Scientist: The target is a bacterial protein containing a DUF3024 domain, and the binder is a nanobody. Residues are numbered sequentially along each chain, not by an antibody scheme.

Target: MLHQVNLSFKIRGNSVTIFENRAPWHEGIKERTSMKIAQFRYDEKSGKWRLHYPDRNERWHEYWDMEPTKRIGKILAEIDDDPTGIFWG

Starting nanobody: QVQLQESGGGLVQAGGSLRLSCAASGNTSNIKAMGWYRQAPGKERELVAGITSGGSTRYADSVKGRFTISRDNAKNTVYLQMNSLKPEDTAVYYCAVIKLDGSGPRRVYVYWGQGTQVTVSS

Co-folded model of the target and the binder:
């Protein structure tokens, strides 16, 4: 199962979106599936990144359990660690 | 199912204060955050204030220093103390609850109240 899941990212303007991608693994599934996991947005006024998560309707919400930060590494660690369960479940 | 009961809205003169309350009931397991959004006529809904189960808070820049969000976790109730109200604060205020249900990345649910009108006269 794990070898059929990978992560990718897309940059659009001041935002970076992280996707979880799954290869077709079932008869009847013709395309890879791609699911939004997280988005971090650069706020030019503060010079800091703000972490966001999607709800089930793919609307973005700011992640309030982390302060905005200049360090993308802190954001990536928070997503990976997922202490709130919001990103991976 | 989560049911949200909002109260505390109304008409107030500029410079006055109001306190909004929102109580969540029903299946309240795994609530991760509660908050207030507002929408004025012709404008998009915007975050006013939010608070997580861990106590972290966020405020819109336009209300910082004037509004205070707080919660009673035992009652699953969030409060918004609104001081020094301005006509620009006039809007329908919506309570929101962020809850986890199910598994995987699409487990985040957001529940909304029906809204309560706040009108600030000049």
């Amino acid at each position: 199962m794990l070898h059929q899941v990978n992560l990718s990212f897309k940059i659009r303007g001041n935002s970076v979106t992280i996707f979880e991608n799954r290869a077709p693994w079932h008869e009847g599934i013709k395309e890879r599936t791609s699911m939004k996991i997280a988005q971090f947005r650069y706020d030019e006024k503060s010079g800091k990144w703000r972490l966001h998560y999607p709800d089930r309707n793919e609307r973005w919400h700011e992640y309030w359990d982390m302060e905005p930060t200049k360090r993308i590494g802190k954001i990536l660690a928070e997503i990976d660690d997922d202490p709130t369960g919001i990103f991976w479940g | 199912q989560v049911q949200l009961q909002e109260s505390g809205g109304g008409l107030v003169q500029a410079g006055g204060s109001l306190r909004l309350s929102c109580a969540a009931s029903g299946n309240t397991s795994n609530i991760k955050a509660m908050g207030w959004y507002r929408q004025a006529p012709g404008k998009e809904r915007e975050l006013v204030a939010g608070i997580t189960s861990g106590g972290s808070t966020r405020y819109a820049d336009s209300v910082k220093g004037r509004f205070t969000i707080s919660r009673d976790n035992a009652k699953n109730t969030v409060y918004l103390q609104m001081n020094s109200l301005k006509p620009e604060d006039t809007a329908v205020y919506y309570c929101a609850v962020i809850k986890l249900d199910g598994s995987g990345p699409r487990r985040v649910y957001v529940y909304w109240g029906q809204g309560t009108q706040v009108t600030v006269s000049s």

What is the site like?

Colleague: It spans target strands carrying M35, I37, Y53, D55, H61 and E62, and loops carrying R56, W64, D65 and T84 through G89. The binder's CDR3 lies across the strands, while its A33, L47, T52 and R58 gather around target W64. All structures and outcomes here are computed, and none has been measured.

Scientist: One mutant combines K32Y, T52N and G104S. Binder K32 grazes target T84 and I86, and G104 grazes W88 and G89. T52 packs against W64 and D65 and hydrogen-bonds to D65. Beneficial, detrimental or neutral?

Colleague: Strongly detrimental, by prediction, with no reliable pose. Disturbing T52's contacts could be responsible, but the three substitutions can't be separated.

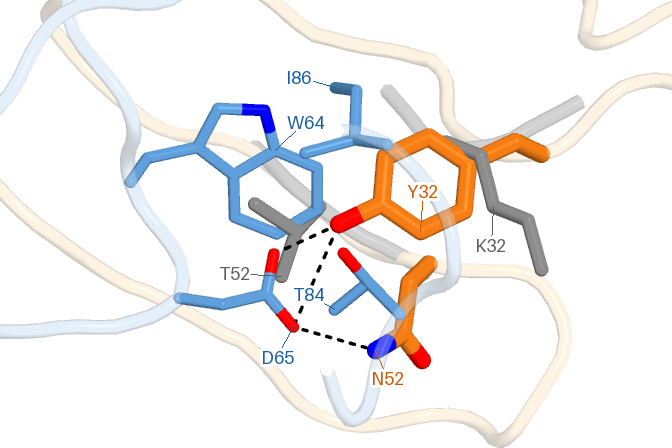
K32Y and T52N near target W64, D65, T84 and I86, with old side chains gray, new ones orange and target residues blue. Each close-up shows one of several predicted models, with close polar atoms joined by dashes; the text follows the consensus of the predictions, so the two can differ.

Scientist: Take G50Y, R58L and R107H. Binder G50 brushes target W64, and R107 rests on G89. R58 sits near the like-charged R50, forms salt bridges with E62 and E67, packs on W64 and hydrogen-bonds to M66's backbone. Stronger or weaker binding?

Colleague: Predicted to be far weaker, with no dependable placement. Leucine can't make arginine's polar links, and tyrosine may crowd W64, though neither is isolated here.

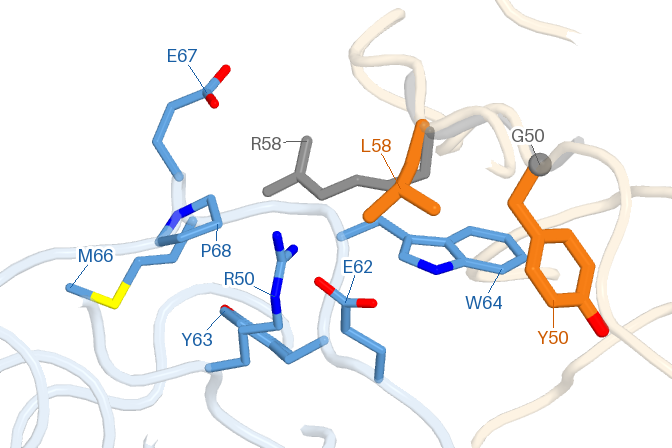
R58L and G50Y overlaid on the earlier pose, near target R50, E62, W64, M66 and E67.

Scientist: Binder P105, in CDR3, sits against target M35 and I37. How does P105Y change affinity?

Colleague: It probably lowers it sharply, and the model finds no convincing pose. Proline is compact and restrains the backbone, so tyrosine may both overfill the spot and loosen the loop.

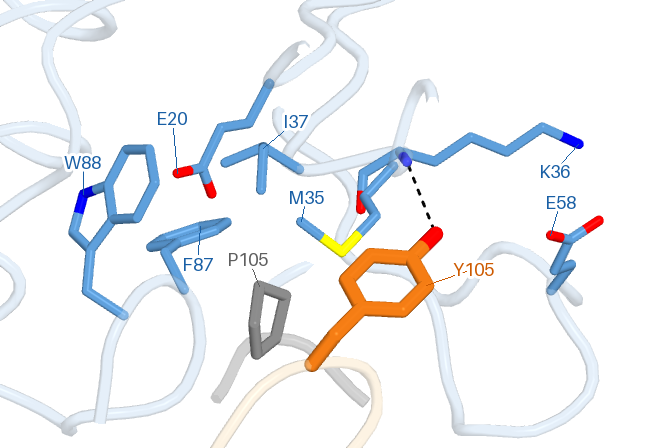
P105Y near target M35, K36, I37 and W88.

Scientist: Binder R107 leans on target G89. If R107V were built, would it beat the working design?

Colleague: Probably not; it would fall far short, and its pose is uncertain. That one contact hardly explains it. Valine branches next to the backbone and may disfavor the loop's shape.

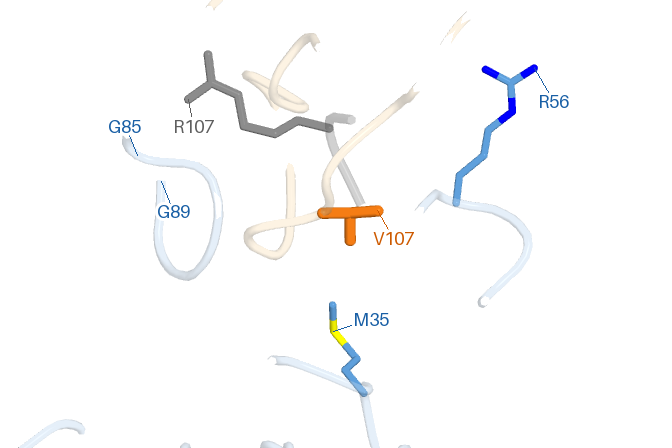
R107V near target M35, R56, G85 and G89.

Scientist: Binder V110 packs against target D55 and H61. Would V110A outcompete the working design?

Colleague: Yes, by prediction it would, so it becomes the working design. Alanine keeps the D55 contact, while binder I98 takes over packing on H61. The smaller side chain may let its neighbor settle against the target.

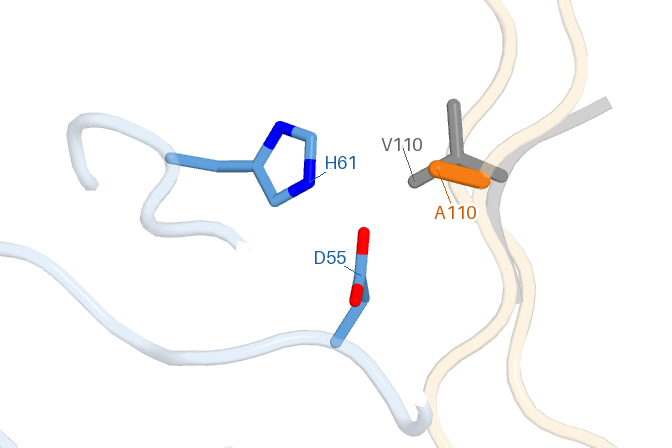
V110A beside target D55 and H61.

Scientist: In CDR1, binder A33 touches target W64. Which label fits A33F: beneficial, detrimental or neutral?

Colleague: Detrimental, and heavily so in the prediction. F33 still meets W64, binder K32 and I98 join it, and V108 gains packing on I86. But T52 stops packing on D65, and I98 leaves H61. The ring seems to push the interface into a poorer fit despite the added contacts.

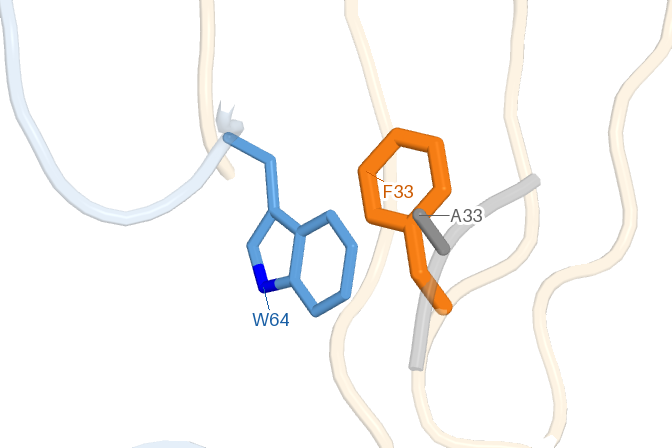
A33F beside target W64.

Scientist: Consider M34Y, R106E and R107H. Binder M34 scarcely reaches target W64. R106 packs on M35 and R56, with a backbone hydrogen bond to R56. R107 now hydrogen-bonds to G85's backbone as well as touching G89. Stronger or weaker?

Colleague: Stronger, as modelled, and all three join V110A in the working design. Y34 stays marginal, E106 keeps only the backbone bond, and H107 has no steady contact. Meanwhile binder G104 gains a backbone-to-backbone bond with target W88, and P105 gains packing on I37 and P54. Less positive charge near target R56 may help CDR3 settle, but no single substitution can take the credit.

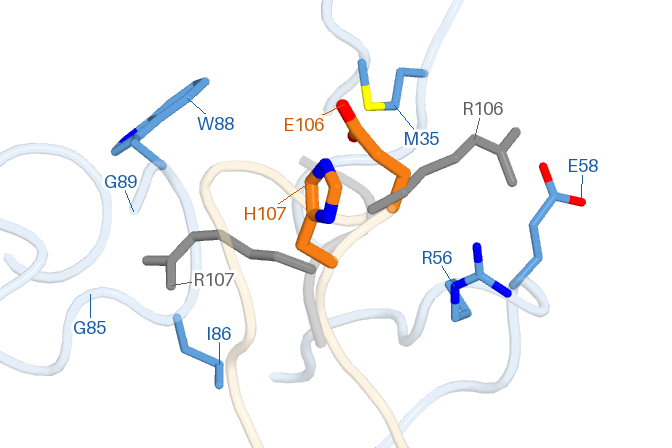
R106E and R107H near target M35, R56, G85, W88 and G89.

Scientist: Binder G50 only skims target W64. What does G50L do to affinity?

Colleague: It is expected to lower it greatly, leaving no trustworthy pose. The mutant containing G50Y fares similarly, so having no side chain here may be what leaves room for W64.

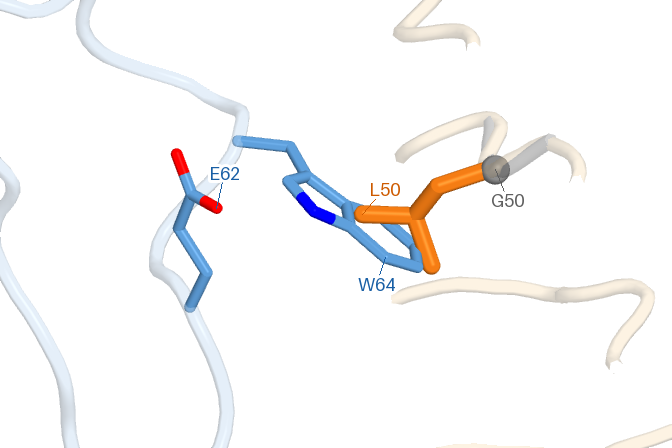
G50L overlaid on the earlier pose, near target E62 and W64.

Scientist: Binder I98 lies against target Y53 and H61. Would I98L, if built, beat the working design?

Colleague: Probably not; it is predicted to fall short. Leucine touches both rings too, and binder E106 gains packing on M35, so the contacts don't explain the drop. Isoleucine's branching may simply fit better.

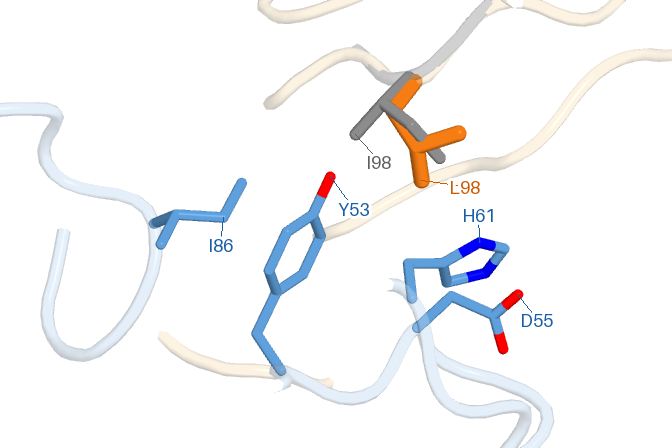
I98L near target Y53, D55, H61 and I86.

Scientist: Another mutant has L100Y, E106H and V108L. Binder L100 packs on target G85 and I86, and E106 has its backbone bond to R56. V108 packs on Y53 and D55 and pairs its backbone with R56's. Would this outcompete the working design?

Colleague: No, plausibly it would lose badly, as no credible pose emerges. Enlarging two packed side chains may lift CDR3 off the target, though the blame can't be assigned.

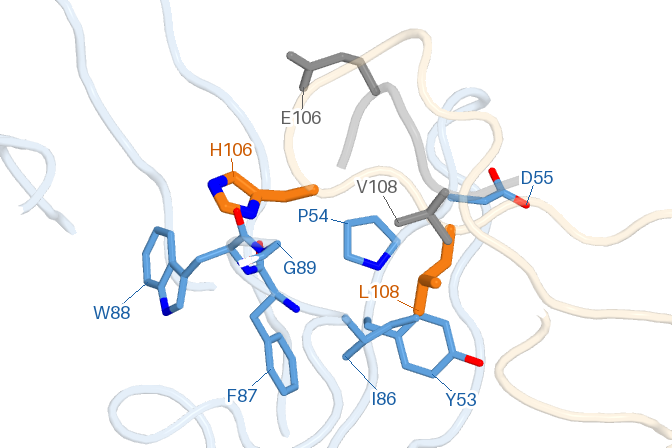
V108L and E106H overlaid on the earlier pose, near target Y53, P54, D55 and I86.

Scientist: How would you label I98S, L100H and G104W together? Binder I98 covers target Y53 and H61, L100 covers G85 and I86, and G104 bonds to W88, backbone to backbone.

Colleague: Severely detrimental in the model, which can't place it confidently. Two hydrophobic contacts turn polar, and a flexible glycine becomes very bulky. Any of these could matter.

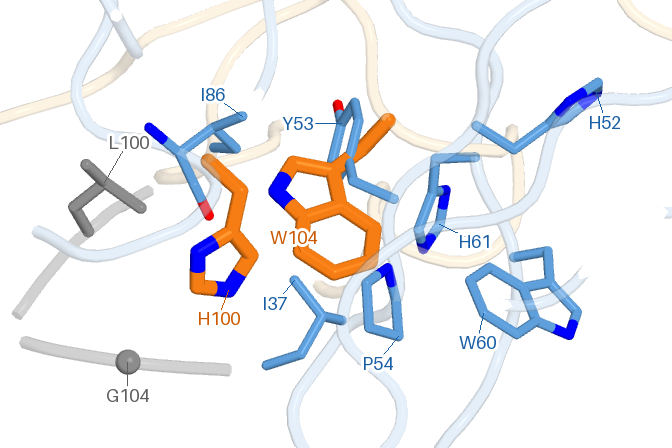
L100H and G104W overlaid on the earlier pose, near target I37, Y53, P54, H61 and I86.

Scientist: Now L100W, V108G and Y109L. Binder L100 meets target G85 and I86, V108 meets Y53, D55 and R56's backbone, and Y109 lies against R56. Stronger or weaker?

Colleague: Much weaker, by prediction, and without a settled pose. Glycine removes packing and may loosen the backbone pairing, leucine lacks a flat ring to lay against arginine, and tryptophan may be too large. Their separate effects are unknown.

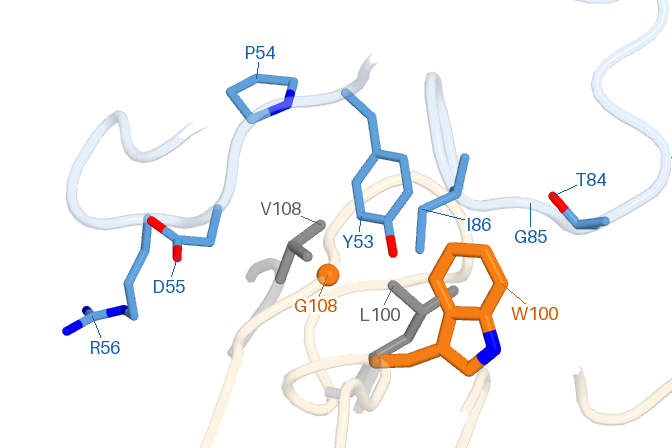
L100W and V108G overlaid on the earlier pose, near target Y53, D55, R56, G85 and I86.

Scientist: Binder P105 now nestles against target M35, I37 and P54, with a backbone bond to R56. How does P105F affect affinity?

Colleague: It probably lowers it steeply, with no reliable pose. Since phenylalanine fares like tyrosine, the trouble is likely the bulk or the missing proline rather than a hydroxyl.

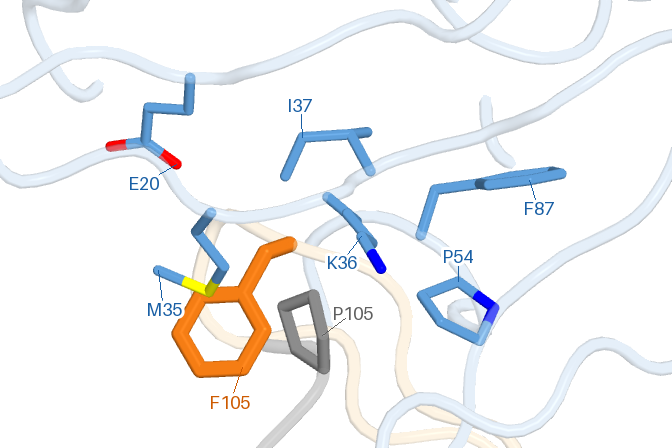
P105F overlaid on the earlier pose, near target M35, I37, P54 and F87.

Scientist: Binder G35 has only a glancing contact with target W64. Built with G35D, would the nanobody beat the working design?

Colleague: Probably not; it would trail far behind, and the model can't position it dependably. Aspartate may force both bulk and a poorly solvated charge in beside the tryptophan.

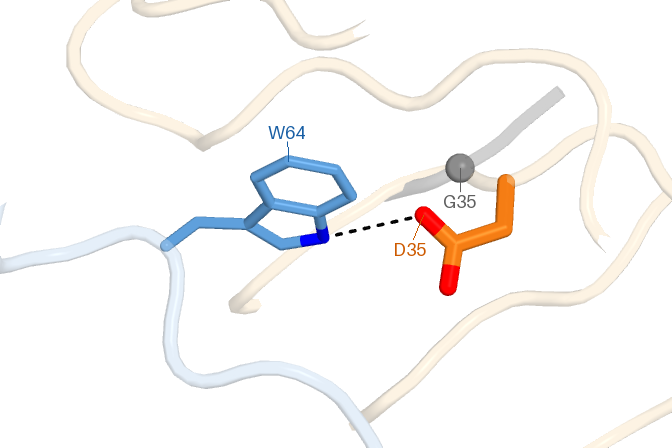
G35D beside target W64.

Scientist: Binder Y34 also hardly touches target W64. Would Y34L outcompete the working design?

Colleague: No, it is predicted to lose by a wide margin. Leucine is just as peripheral, but binder K32 loses its packing on target I86. This position usually faces into the nanobody's core, so it may act by shaping CDR1.

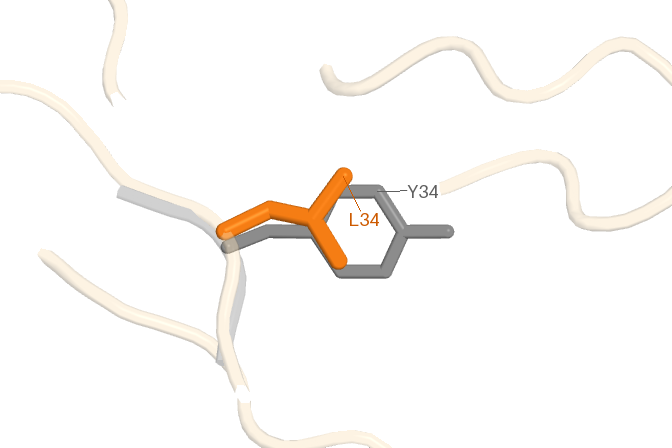
Y34L, with no target residue close enough to be drawn.

Scientist: Binder E106 holds target R56 through a backbone hydrogen bond. Is E106Q beneficial, detrimental or neutral?

Colleague: Neutral, as computed, so E106 stays. Glutamine keeps that bond and packs on M35 and R56. However, binder K32 loses I86, and P105 loses its P54 packing and R56 bond. These shifts may cancel, and a negative charge here appears unnecessary.

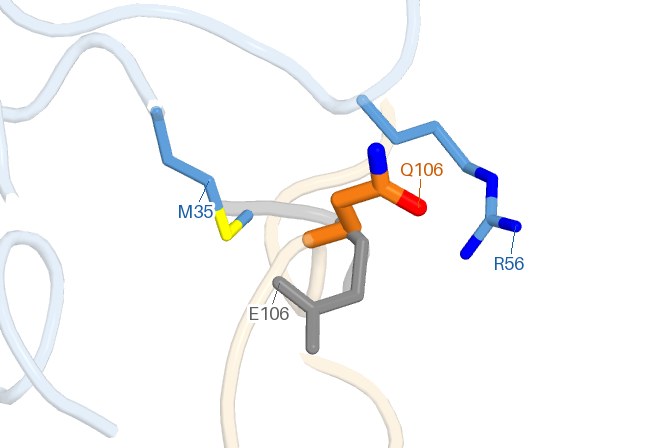
E106Q beside target M35 and R56.

Scientist: What about S56Y, L100Q and P105W? Binder S56 hydrogen-bonds to target D65, and L100 packs on G85 and I86. P105 touches M35, I37 and P54 and bonds to R56's backbone. Stronger or weaker?

Colleague: Far weaker, in the prediction. Y56 packs on D65 without the hydrogen bond. Q100 still touches I86 and bonds to G85's backbone. W105 meets M35, P54 and R56 but loses I37 and the backbone bond. Binder K32 also leaves I86, and G104 loses its bond to W88. This fits the other aromatics at 105, though all three substitutions may contribute.

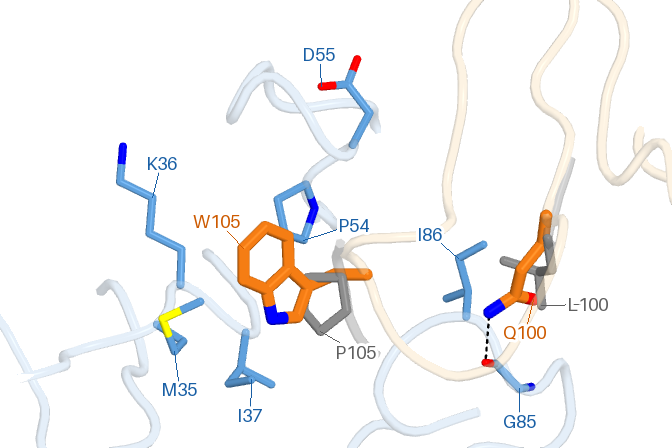
P105W and L100Q near target M35, I37, P54, G85 and I86.

Scientist: Which design comes out best overall?

Colleague: The one carrying M34Y, R106E, R107H and V110A. It is predicted to bind far better than the start, with a confidently modelled interface.

Final nanobody: QVQLQESGGGLVQAGGSLRLSCAASGNTSNIKAYGWYRQAPGKERELVAGITSGGSTRYADSVKGRFTISRDNAKNTVYLQMNSLKPEDTAVYYCAVIKLDGSGPEHVYAYWGQGTQVTVSS

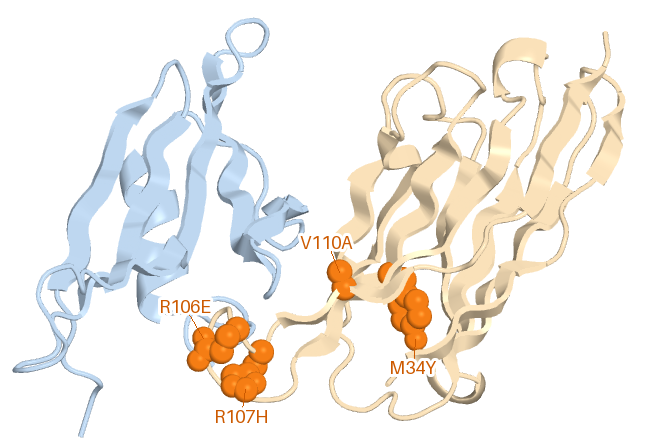
The final complex, with the target pale blue, the binder pale orange and side chains that differ from the start as orange spheres.

Scientist: So what does this target want from a binder?

Colleague: Around target W64, the predictions favor room: binder A33, G35 and G50 stay small, while L47, T52 and R58 pack on the tryptophan. The best design also keeps polar partners there, with T52 and S56 bonding to target D65 and R58 pairing with E62, though these are changed only in groups. Nearby, tyrosine is preferred to leucine at binder 34, and K32 reaches target T84 and I86.

In CDR3, they favor compact hydrophobic side chains: I98 on target Y53 and H61, L100 on G85 and I86, P105 on M35, I37 and P54, and V108 on Y53 and D55, with a small alanine at 110. Backbone bonds tie binder 104 to target W88, and 105, 106 and 108 to R56, against which Y109 packs. Position 106 accepts glutamate or glutamine. The predictions argue against aromatics at 105, valine at 107, leucine at 98, and added bulk or charge in the small positions beside W64.